Shaping a helical minibinder against a bacterial YbjN domain protein

The target was a YbjN domain-containing protein from bacteria, possibly one domain of a longer chain. Its binding site lay on helices near the C-terminus and the loops beside them, where hydrophobic side chains sat among charged ones.

Target sequence: MDWITEAKRLFRMEKPEHFTNYRHCEECEEHDQTLIGATLDSIGLEELGNPGWDPICFATNEGKKYYMPALIRLSLETLDNDFYFAQLLFHLEYDGENNDLFLSCSPEQRAFIGSFIEFFVLNHAEALEQNYSDSEALRAYGIWSKTPE

Starting binder, 85 residues: MSALIKGGIRFLKMIRKFVGNMKDKNPENIKLAKALKKAAEDIYEQLMEEIEKIEDPEEREEVKEEVEDLLAEVLEVFDEWNLDN

A model of the two together, with the target as the first chain:
């Protein structure tokens, strides 16, 4: 499967005017400006790769969905260095079953993300273990592999 | 043995280790254990399909036995959780 092309199809939307609760504080405003100023195809580790200064942590669910194809791309591009998938996993498993992004996604979007996590575990388990992300991957998989009943 | 078979075996071992170390049977962990048990069963089905593609019958049977033994160990970990299926 071409994960990036499928992500772009399933998460296709107009770019939001604002990505964060930008009026709340200076940090929120700075992250908002970073995401406004970036593009889906160009955004990279310069903007997203520092867990201590991660604009996606502050993004609304719409902002996270808009950039999801870029998060998928970065996960695939950084298997051998910087391992962005670990940061993506945080956004996918935060707050367990109450994860707002999960709850806001359509069934098809949920199934896609569950399939991507499954792909990663099946094909990149060694990288997950080397980057101490195997527990997070299993927690995220548990959330995103559920079909709404 | 294909990469998919090796990955699936590693996935089952990861589940066994993770669930085996999960001590608190709180509601959140019970839900996670249920999801991972279903994942283990789904992975097993995928593994059996890939194992049938192994051309050498002796290798095919050896890998099948390994996966079946592993699944039994995985399911034993879940039996301690007394999950409804």
């Amino acid at each position: 499967m071409d994960w990036i092309t499928e992500a772009k199809r399933l998460f296709r939307m107009e770019k939001p005017e604002h990505f964060t609760n930008y009026r709340h504080c200076e940090e929120c405003e700075e992250h908002d400006q970073t995401l406004i100023g970036a593009t889906l195809d160009s955004i990279g580790l310069e903007e997203l790769g520092n867990p201590g200064w991660d604009p996606i942590c502050f993004a609304t669910n719409e902002g996270k969905k808009y950039y999801m194809p870029a998060l998928i791309r970065l996960s695939l591009e950084t298997l051998d260095n910087d391992f962005y998938f670990a940061q993506l996993l945080f956004h996918l498993e935060y707050d367990g079953e109450n994860n707002d992004l999960f709850l806001s996604c359509s069934p098809e979007q949920r199934a896609f993300i569950g399939s991507f996590i499954e792909f990663f575990v099946l094909n990149h388990a060694e990288a997950l273990e080397q980057n101490y992300s195997d527990s997070e991957a299993l927690r995220a998989y548990g959330i995103w592999s559920k079909t709404p009943e | 043995m294909s990469a998919l078979i090796k990955g699936g075996i590693r996935f089952l071992k990861m589940i066994r280790k993770f669930v085996g170390n999960m001590k608190d049977k709180n509601p959140e962990n019970i839900k996670l254990a249920k999801a991972l048990k279903k994942a283990a069963e789904d992975i097993y089905e995928q593994l059996m399909e890939e194992i049938e593609k192994i051309e050498d019958p002796e290798e095919r049977e050896e890998v099948k036995e390994e996966v079946e033994d592993l699944l039994a160990e995985v399911l034993e970990v879940f039996d301690e959780w007394n999950l409804d299926n």

Every structure and outcome here is a prediction, with no affinity measurement behind it.

The starting binder used two helices. From the first, Phe11, Met14 and Phe18 covered a patch around the target's Val121, Leu122 and Leu138. The second ran past the target's Tyr141 and Gly142. Each trial was compared with the template, meaning the best design up to that point.

Trial 1 made the substitution L32Q in the second helix, where the binder's Leu32 rested against the target's Arg139. Predicted affinity fell, and the variant could not be placed reliably on the target. A polar amide may be a poor replacement for a hydrocarbon surface lying along an arginine's stem.

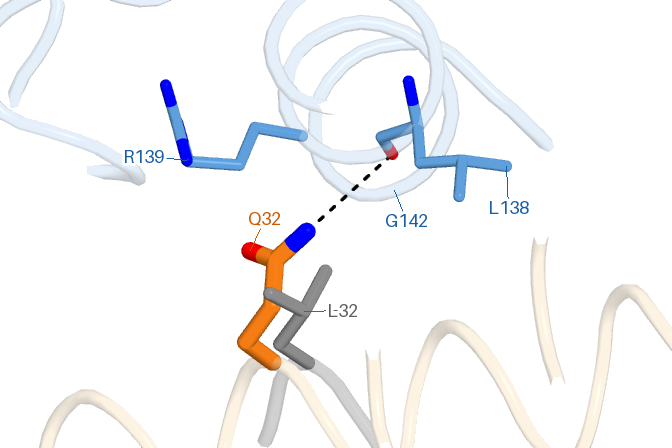
L32Q is shown near the target's Leu138, Arg139 and Gly142, with the old side chain gray, the new one orange and target residues blue. These views use one predicted model apiece and draw its polar contacts as dashes; the text counts only contacts that most of the models share.

Trial 2 combined L4F/Q46R. The binder's Leu4, in the first helix, had no consistent partner, while Gln46, in the second, hydrogen-bonded to the target's Glu118. The pair came out ahead in the prediction and became the template. Arg46 formed a salt bridge with Glu118, Phe4 grazed the target's Leu122, and the binder's Met14 gained contact with Ala125. Either charge pairing or added hydrophobic surface could have been responsible.

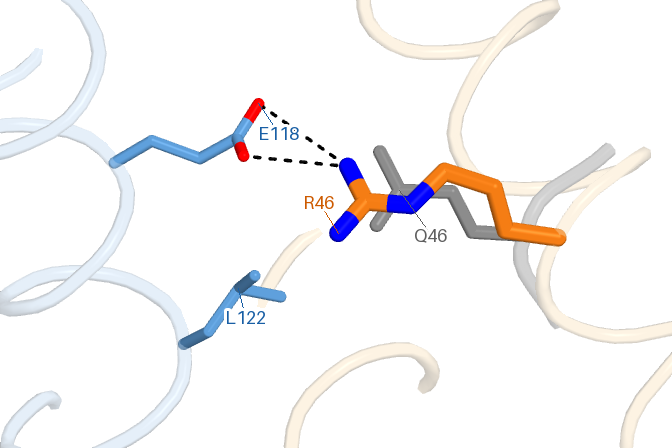
Q46R is shown with the target's Glu118 and Leu122.

Trial 3 changed the second helix with E28N/A35L/L36V. The binder's Glu28 brushed the target's Gly96 and Glu97, Ala35 sat against Gly142, and Leu36 against Leu138. This variant was predicted to bind far more weakly, and its binding mode was uncertain. Enlarging one side chain while shortening its neighbor may have spoiled the fit, though no single substitution could be blamed.

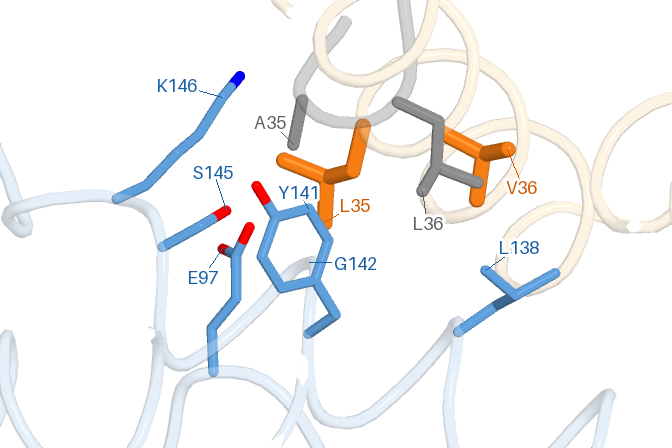
A35L and L36V are shown among the target's Glu97, Leu138, Tyr141, Gly142 and nearby loop residues.

Trial 4 tried A35Y/L36M at the same binder positions facing the target's Gly142 and Leu138. It was inferior by the score. Met36 kept the Leu138 contact and Met14 gained one, but Tyr35 only skimmed Gly142, Lys146 and Thr147, and the binder's Ala39 lost Tyr141. The large ring may have held the helix away from the target.

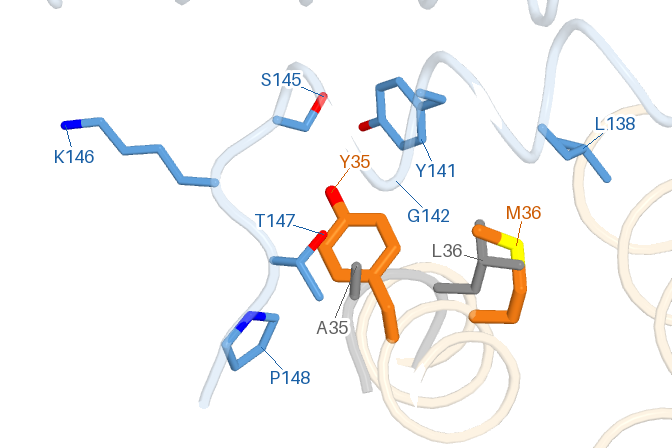
A35Y and L36M are shown beside the target's Leu138, Tyr141, Gly142 and Ser145 through Pro148.

Trial 5 altered the first helix with G7M/R10H/F18W. The binder's Gly7 scarcely reached the target's Leu122. Arg10 lay against Ala125 and Glu126 and paired with Glu129, while Phe18 covered Ser135, Leu138 and Arg139. Predicted affinity fell steeply, and no dependable complex emerged. Tryptophan might have overfilled the phenylalanine's place, but the other two substitutions could also have contributed.

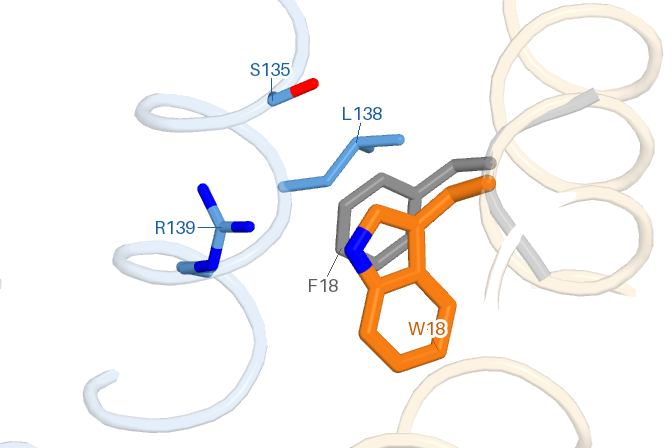
F18W, with the variant laid onto the earlier design's pose, is shown near the target's Ser135, Leu138 and Arg139.

Trial 6 introduced F18Y/L36F, at two binder residues that both touched the target's Leu138. The design came out far behind in the prediction, with no well-defined position on the target. Both substitutions added bulk around the same leucine, so crowding was plausible, as was a cost for burying tyrosine's hydroxyl.

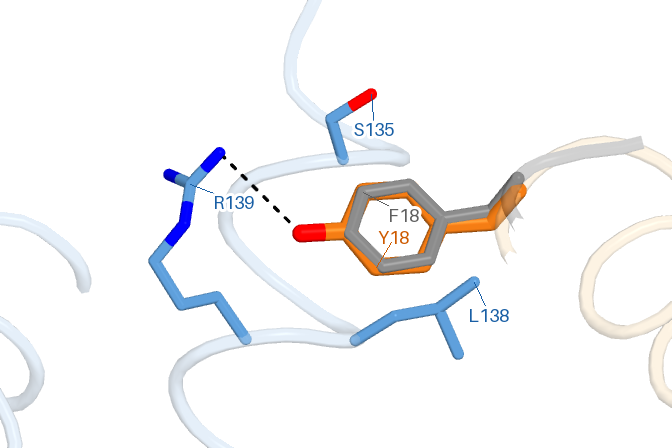
F18Y is shown with the target's Ser135, Leu138 and Arg139.

Trial 7 paired G7I/R46K, replacing the binder's glycine near the target's Leu122 and the arginine that bridged to Glu118. The variant was predicted to bind much worse, and its placement was unreliable. A branched isoleucine may have fitted badly so near the target, or lysine may have paired less well than arginine.

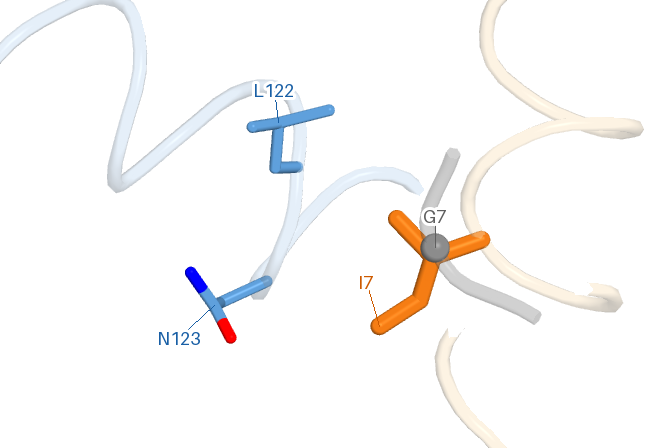
G7I is shown beside the target's Leu122 and Asn123.

Trial 8 made G7K alone, where the binder's glycine had only slight contact with the target's Leu122. Predicted affinity was essentially unchanged, and the template was kept. Lys7 lay along Leu122 and Asn123 and hydrogen-bonded to the latter. There was evidently room for a long, flexible side chain, but its new contacts brought no net gain.

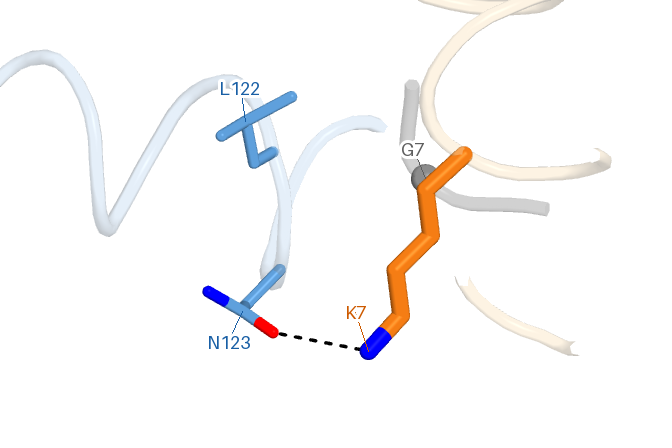
G7K is shown beside the target's Leu122 and Asn123.

Trial 9 tested K17I in the first helix, where the binder's Lys17 just reached the target's Asp134. The variant was predicted to bind more weakly. Ile17 found no lasting partner. Elsewhere on the binder, Met14 gained the target's Leu138, but Leu36 lost it and Arg10 lost Glu126. Even a loosely held positive charge near Asp134 was probably useful.

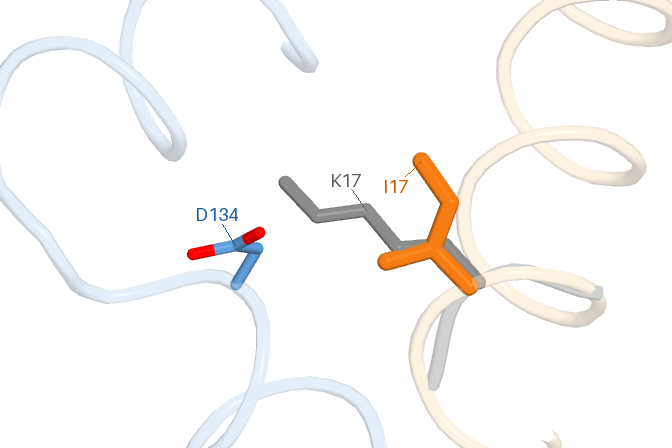
K17I is shown with the target's Asp134.

Trial 10 reversed a charge with R10E. The binder's Arg10 had touched the target's Ala125 and Glu126 and formed a salt bridge with Glu129. Predicted affinity rose, and the variant became the template. Glu10 made no persistent contact, while the binder's Met14 gained the target's Leu138. The contacts did not readily explain the gain, although losing the arginine may have let the helix settle better.

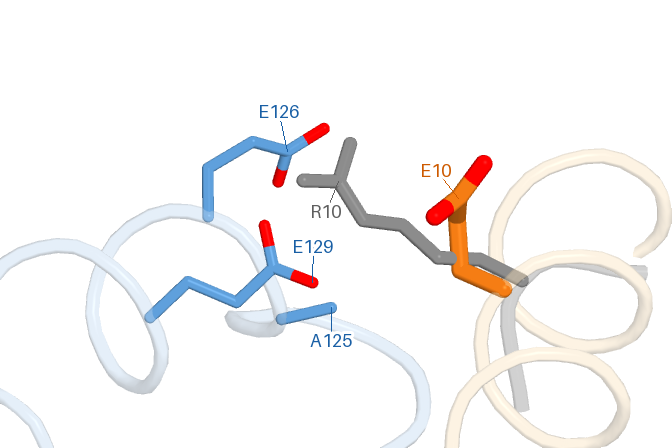
R10E is shown near the target's Ala125, Glu126 and Glu129.

Trial 11 made L36F by itself, at the second-helix leucine that touched the target's Leu138. It was far inferior by the score and yielded no trustworthy arrangement of the two proteins. The position probably lacked room for a rigid ring. This substitution alone might therefore have accounted for trial 6, leaving the effect of F18Y unresolved.

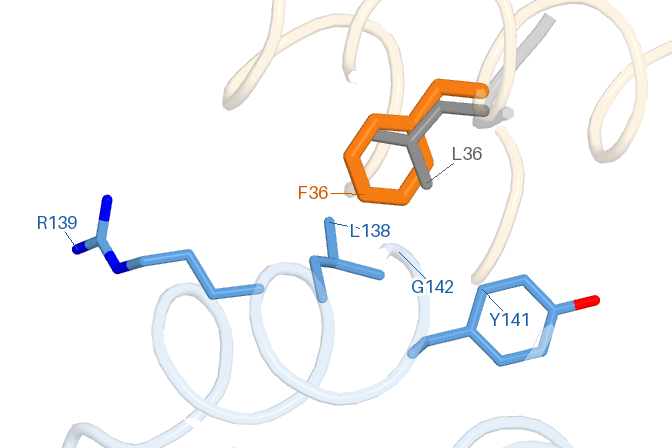
L36F is shown among the target's Leu138, Arg139, Tyr141 and Gly142.

Trial 12 brought together L32Y/A35V/M48K in the second helix. The binder's Leu32 touched the target's Arg139, Ala35 touched Gly142, and Met48 had no regular partner. The design was predicted to bind more tightly, and all three substitutions were carried forward. Tyr32 lay on Gly142 and Ile143, Val35 reached Tyr141 and Ser145, and Lys48 stayed out of the interface.

The first helix also changed partners. The binder's Glu10 gained the target's Ala125, Met14 traded Val121 for Leu128 and Glu129, and Phe11 lost Tyr141. A flat ring over glycine and a compact valine beside it plausibly improved the fit, though their separate effects were unknown.

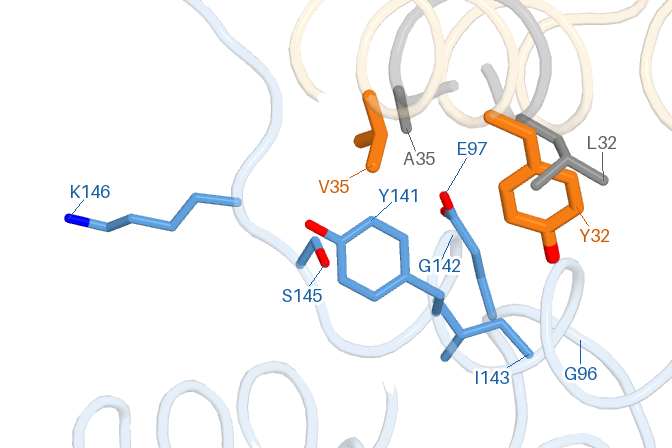
L32Y and A35V are shown near the target's Glu97, Tyr141, Gly142, Ile143 and Ser145.

Trial 13 placed E80P in the binder's third helix, where Glu80 had no stable contact with the target. The variant was superior by the score and became the template. Pro80 also stayed clear of the target, but the binder's Lys31 gained a hydrogen bond to the backbone of the target's Ser145. Proline usually disrupts helices, and any benefit here was presumably indirect.

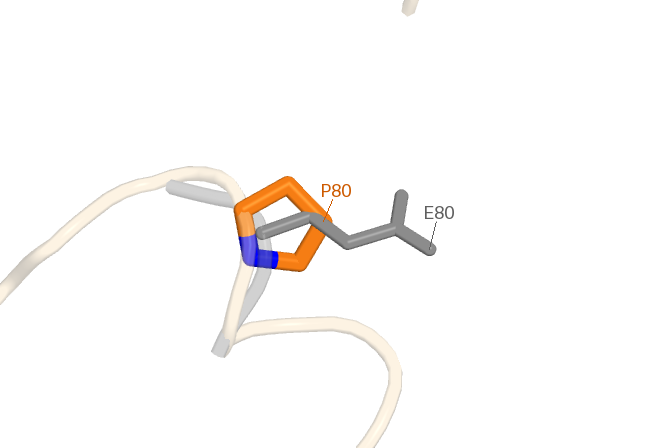
E80P is shown, with no target residue close enough to be drawn.

Trial 14 applied F4M/I15V to the first helix. The binder's Phe4 now rested on the target's Leu122, and Ile15 lightly touched Leu138. The pair came out behind in the prediction. Met4 lost the Leu122 contact, while Val15 still grazed Leu138. The binder's Glu10 also lost Ala125, and Phe11 lost Leu138. Trimming two hydrophobic side chains probably loosened the helix's packing.

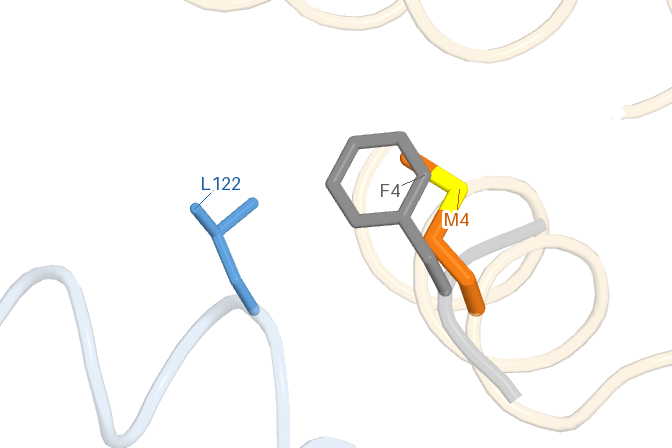
F4M is shown with the target's Leu122.

Trial 15 made K31L in the second helix. The binder's Lys31 formed a salt bridge with the target's Glu97, touched Thr147, and hydrogen-bonded to the backbone of Gly142, Ile143 and Ser145. Predicted affinity fell. Leu31 touched only Lys146. The binder's Val35 and Leu36 gained contacts, but Glu28, Tyr32 and Lys38 lost some. Lysine's amino group probably suited the carbonyls exposed at the end of the target's helix, a role leucine cannot fill.

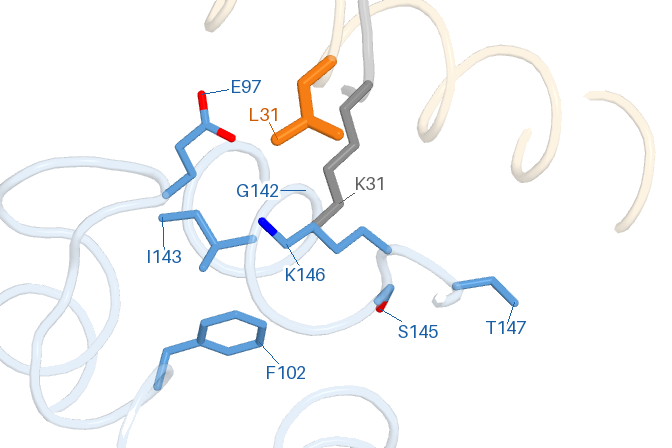
K31L is shown among the target's Glu97, Phe102, Gly142, Ile143 and Ser145 through Thr147.

Trial 16 combined E10R/F11L/A39I. The binder's Glu10 touched the target's Ala125 and lay near the like charge of Glu129. Phe11 covered Val121, Leu122 and Leu138, and Ala39 just reached Tyr141. The variant was predicted to bind far worse. Arg10 kept Ala125 without recovering its salt bridge, Leu11 lost Leu138, and Ile39 pressed against Tyr141.

Elsewhere on the binder, Val35 gained the target's Gly142 and Arg46 regained a bridge to Glu118 that had lapsed. Phe4 lost Leu122, Glu28 lost Glu97, and Lys31 lost its bond to Gly142. The smaller side chain at position 11 was a plausible cause, but the restored arginine and bulkier isoleucine could have shared the blame.

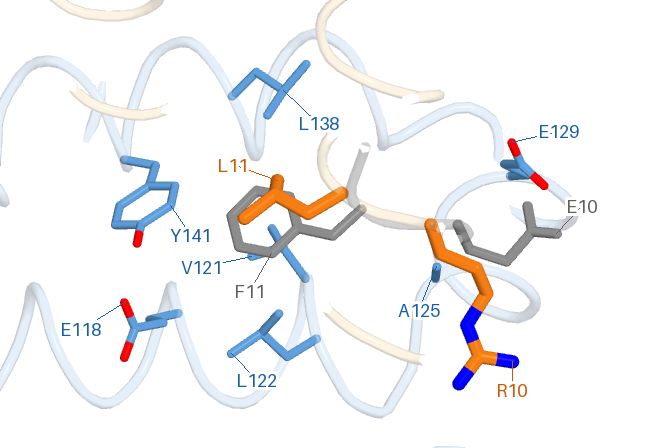
F11L and E10R are shown near the target's Val121, Leu122, Ala125, Glu129, Leu138 and Tyr141.

The best design overall came from trial 13 and carried L4F/R10E/L32Y/A35V/Q46R/M48K/E80P. It was predicted to bind far more tightly than the starting binder, with a confidently modelled interface.

Final binder: MSAFIKGGIEFLKMIRKFVGNMKDKNPENIKYAKVLKKAAEDIYERLKEEIEKIEDPEEREEVKEEVEDLLAEVLEVFDPWNLDN

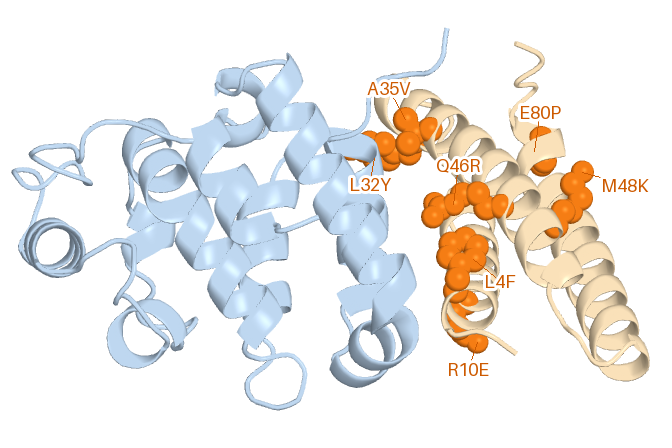
The whole final complex is shown with the target pale blue, the binder pale orange and the side chains that differ from the start as orange spheres.

Against this target, the predictions favored a hydrophobic face on the binder's first helix, with Phe4, Phe11, Met14 and Phe18 covering the target's surface from Val121 and Leu122 to Leu138. On the second helix they favored Tyr32 over the target's Gly142 and Ile143, with compact Val35 and Leu36 against Tyr141. Several of these preferences rested on combined substitutions.

Two binder lysines had individual support: Lys17 beside the target's Asp134, and Lys31 between Glu97 and the backbone around Gly142 to Ser145. Salt bridges were not uniformly valuable, since glutamate was preferred to arginine at binder position 10 despite the nearby Glu129, and Arg46's bridge was absent from the final model.

The predictions argued most directly against phenylalanine at binder position 36, glutamine at 32, and hydrophobic replacements for those two lysines. With less certainty, they discouraged large side chains at 35, bigger rings at 18, and smaller side chains at 4 and 11.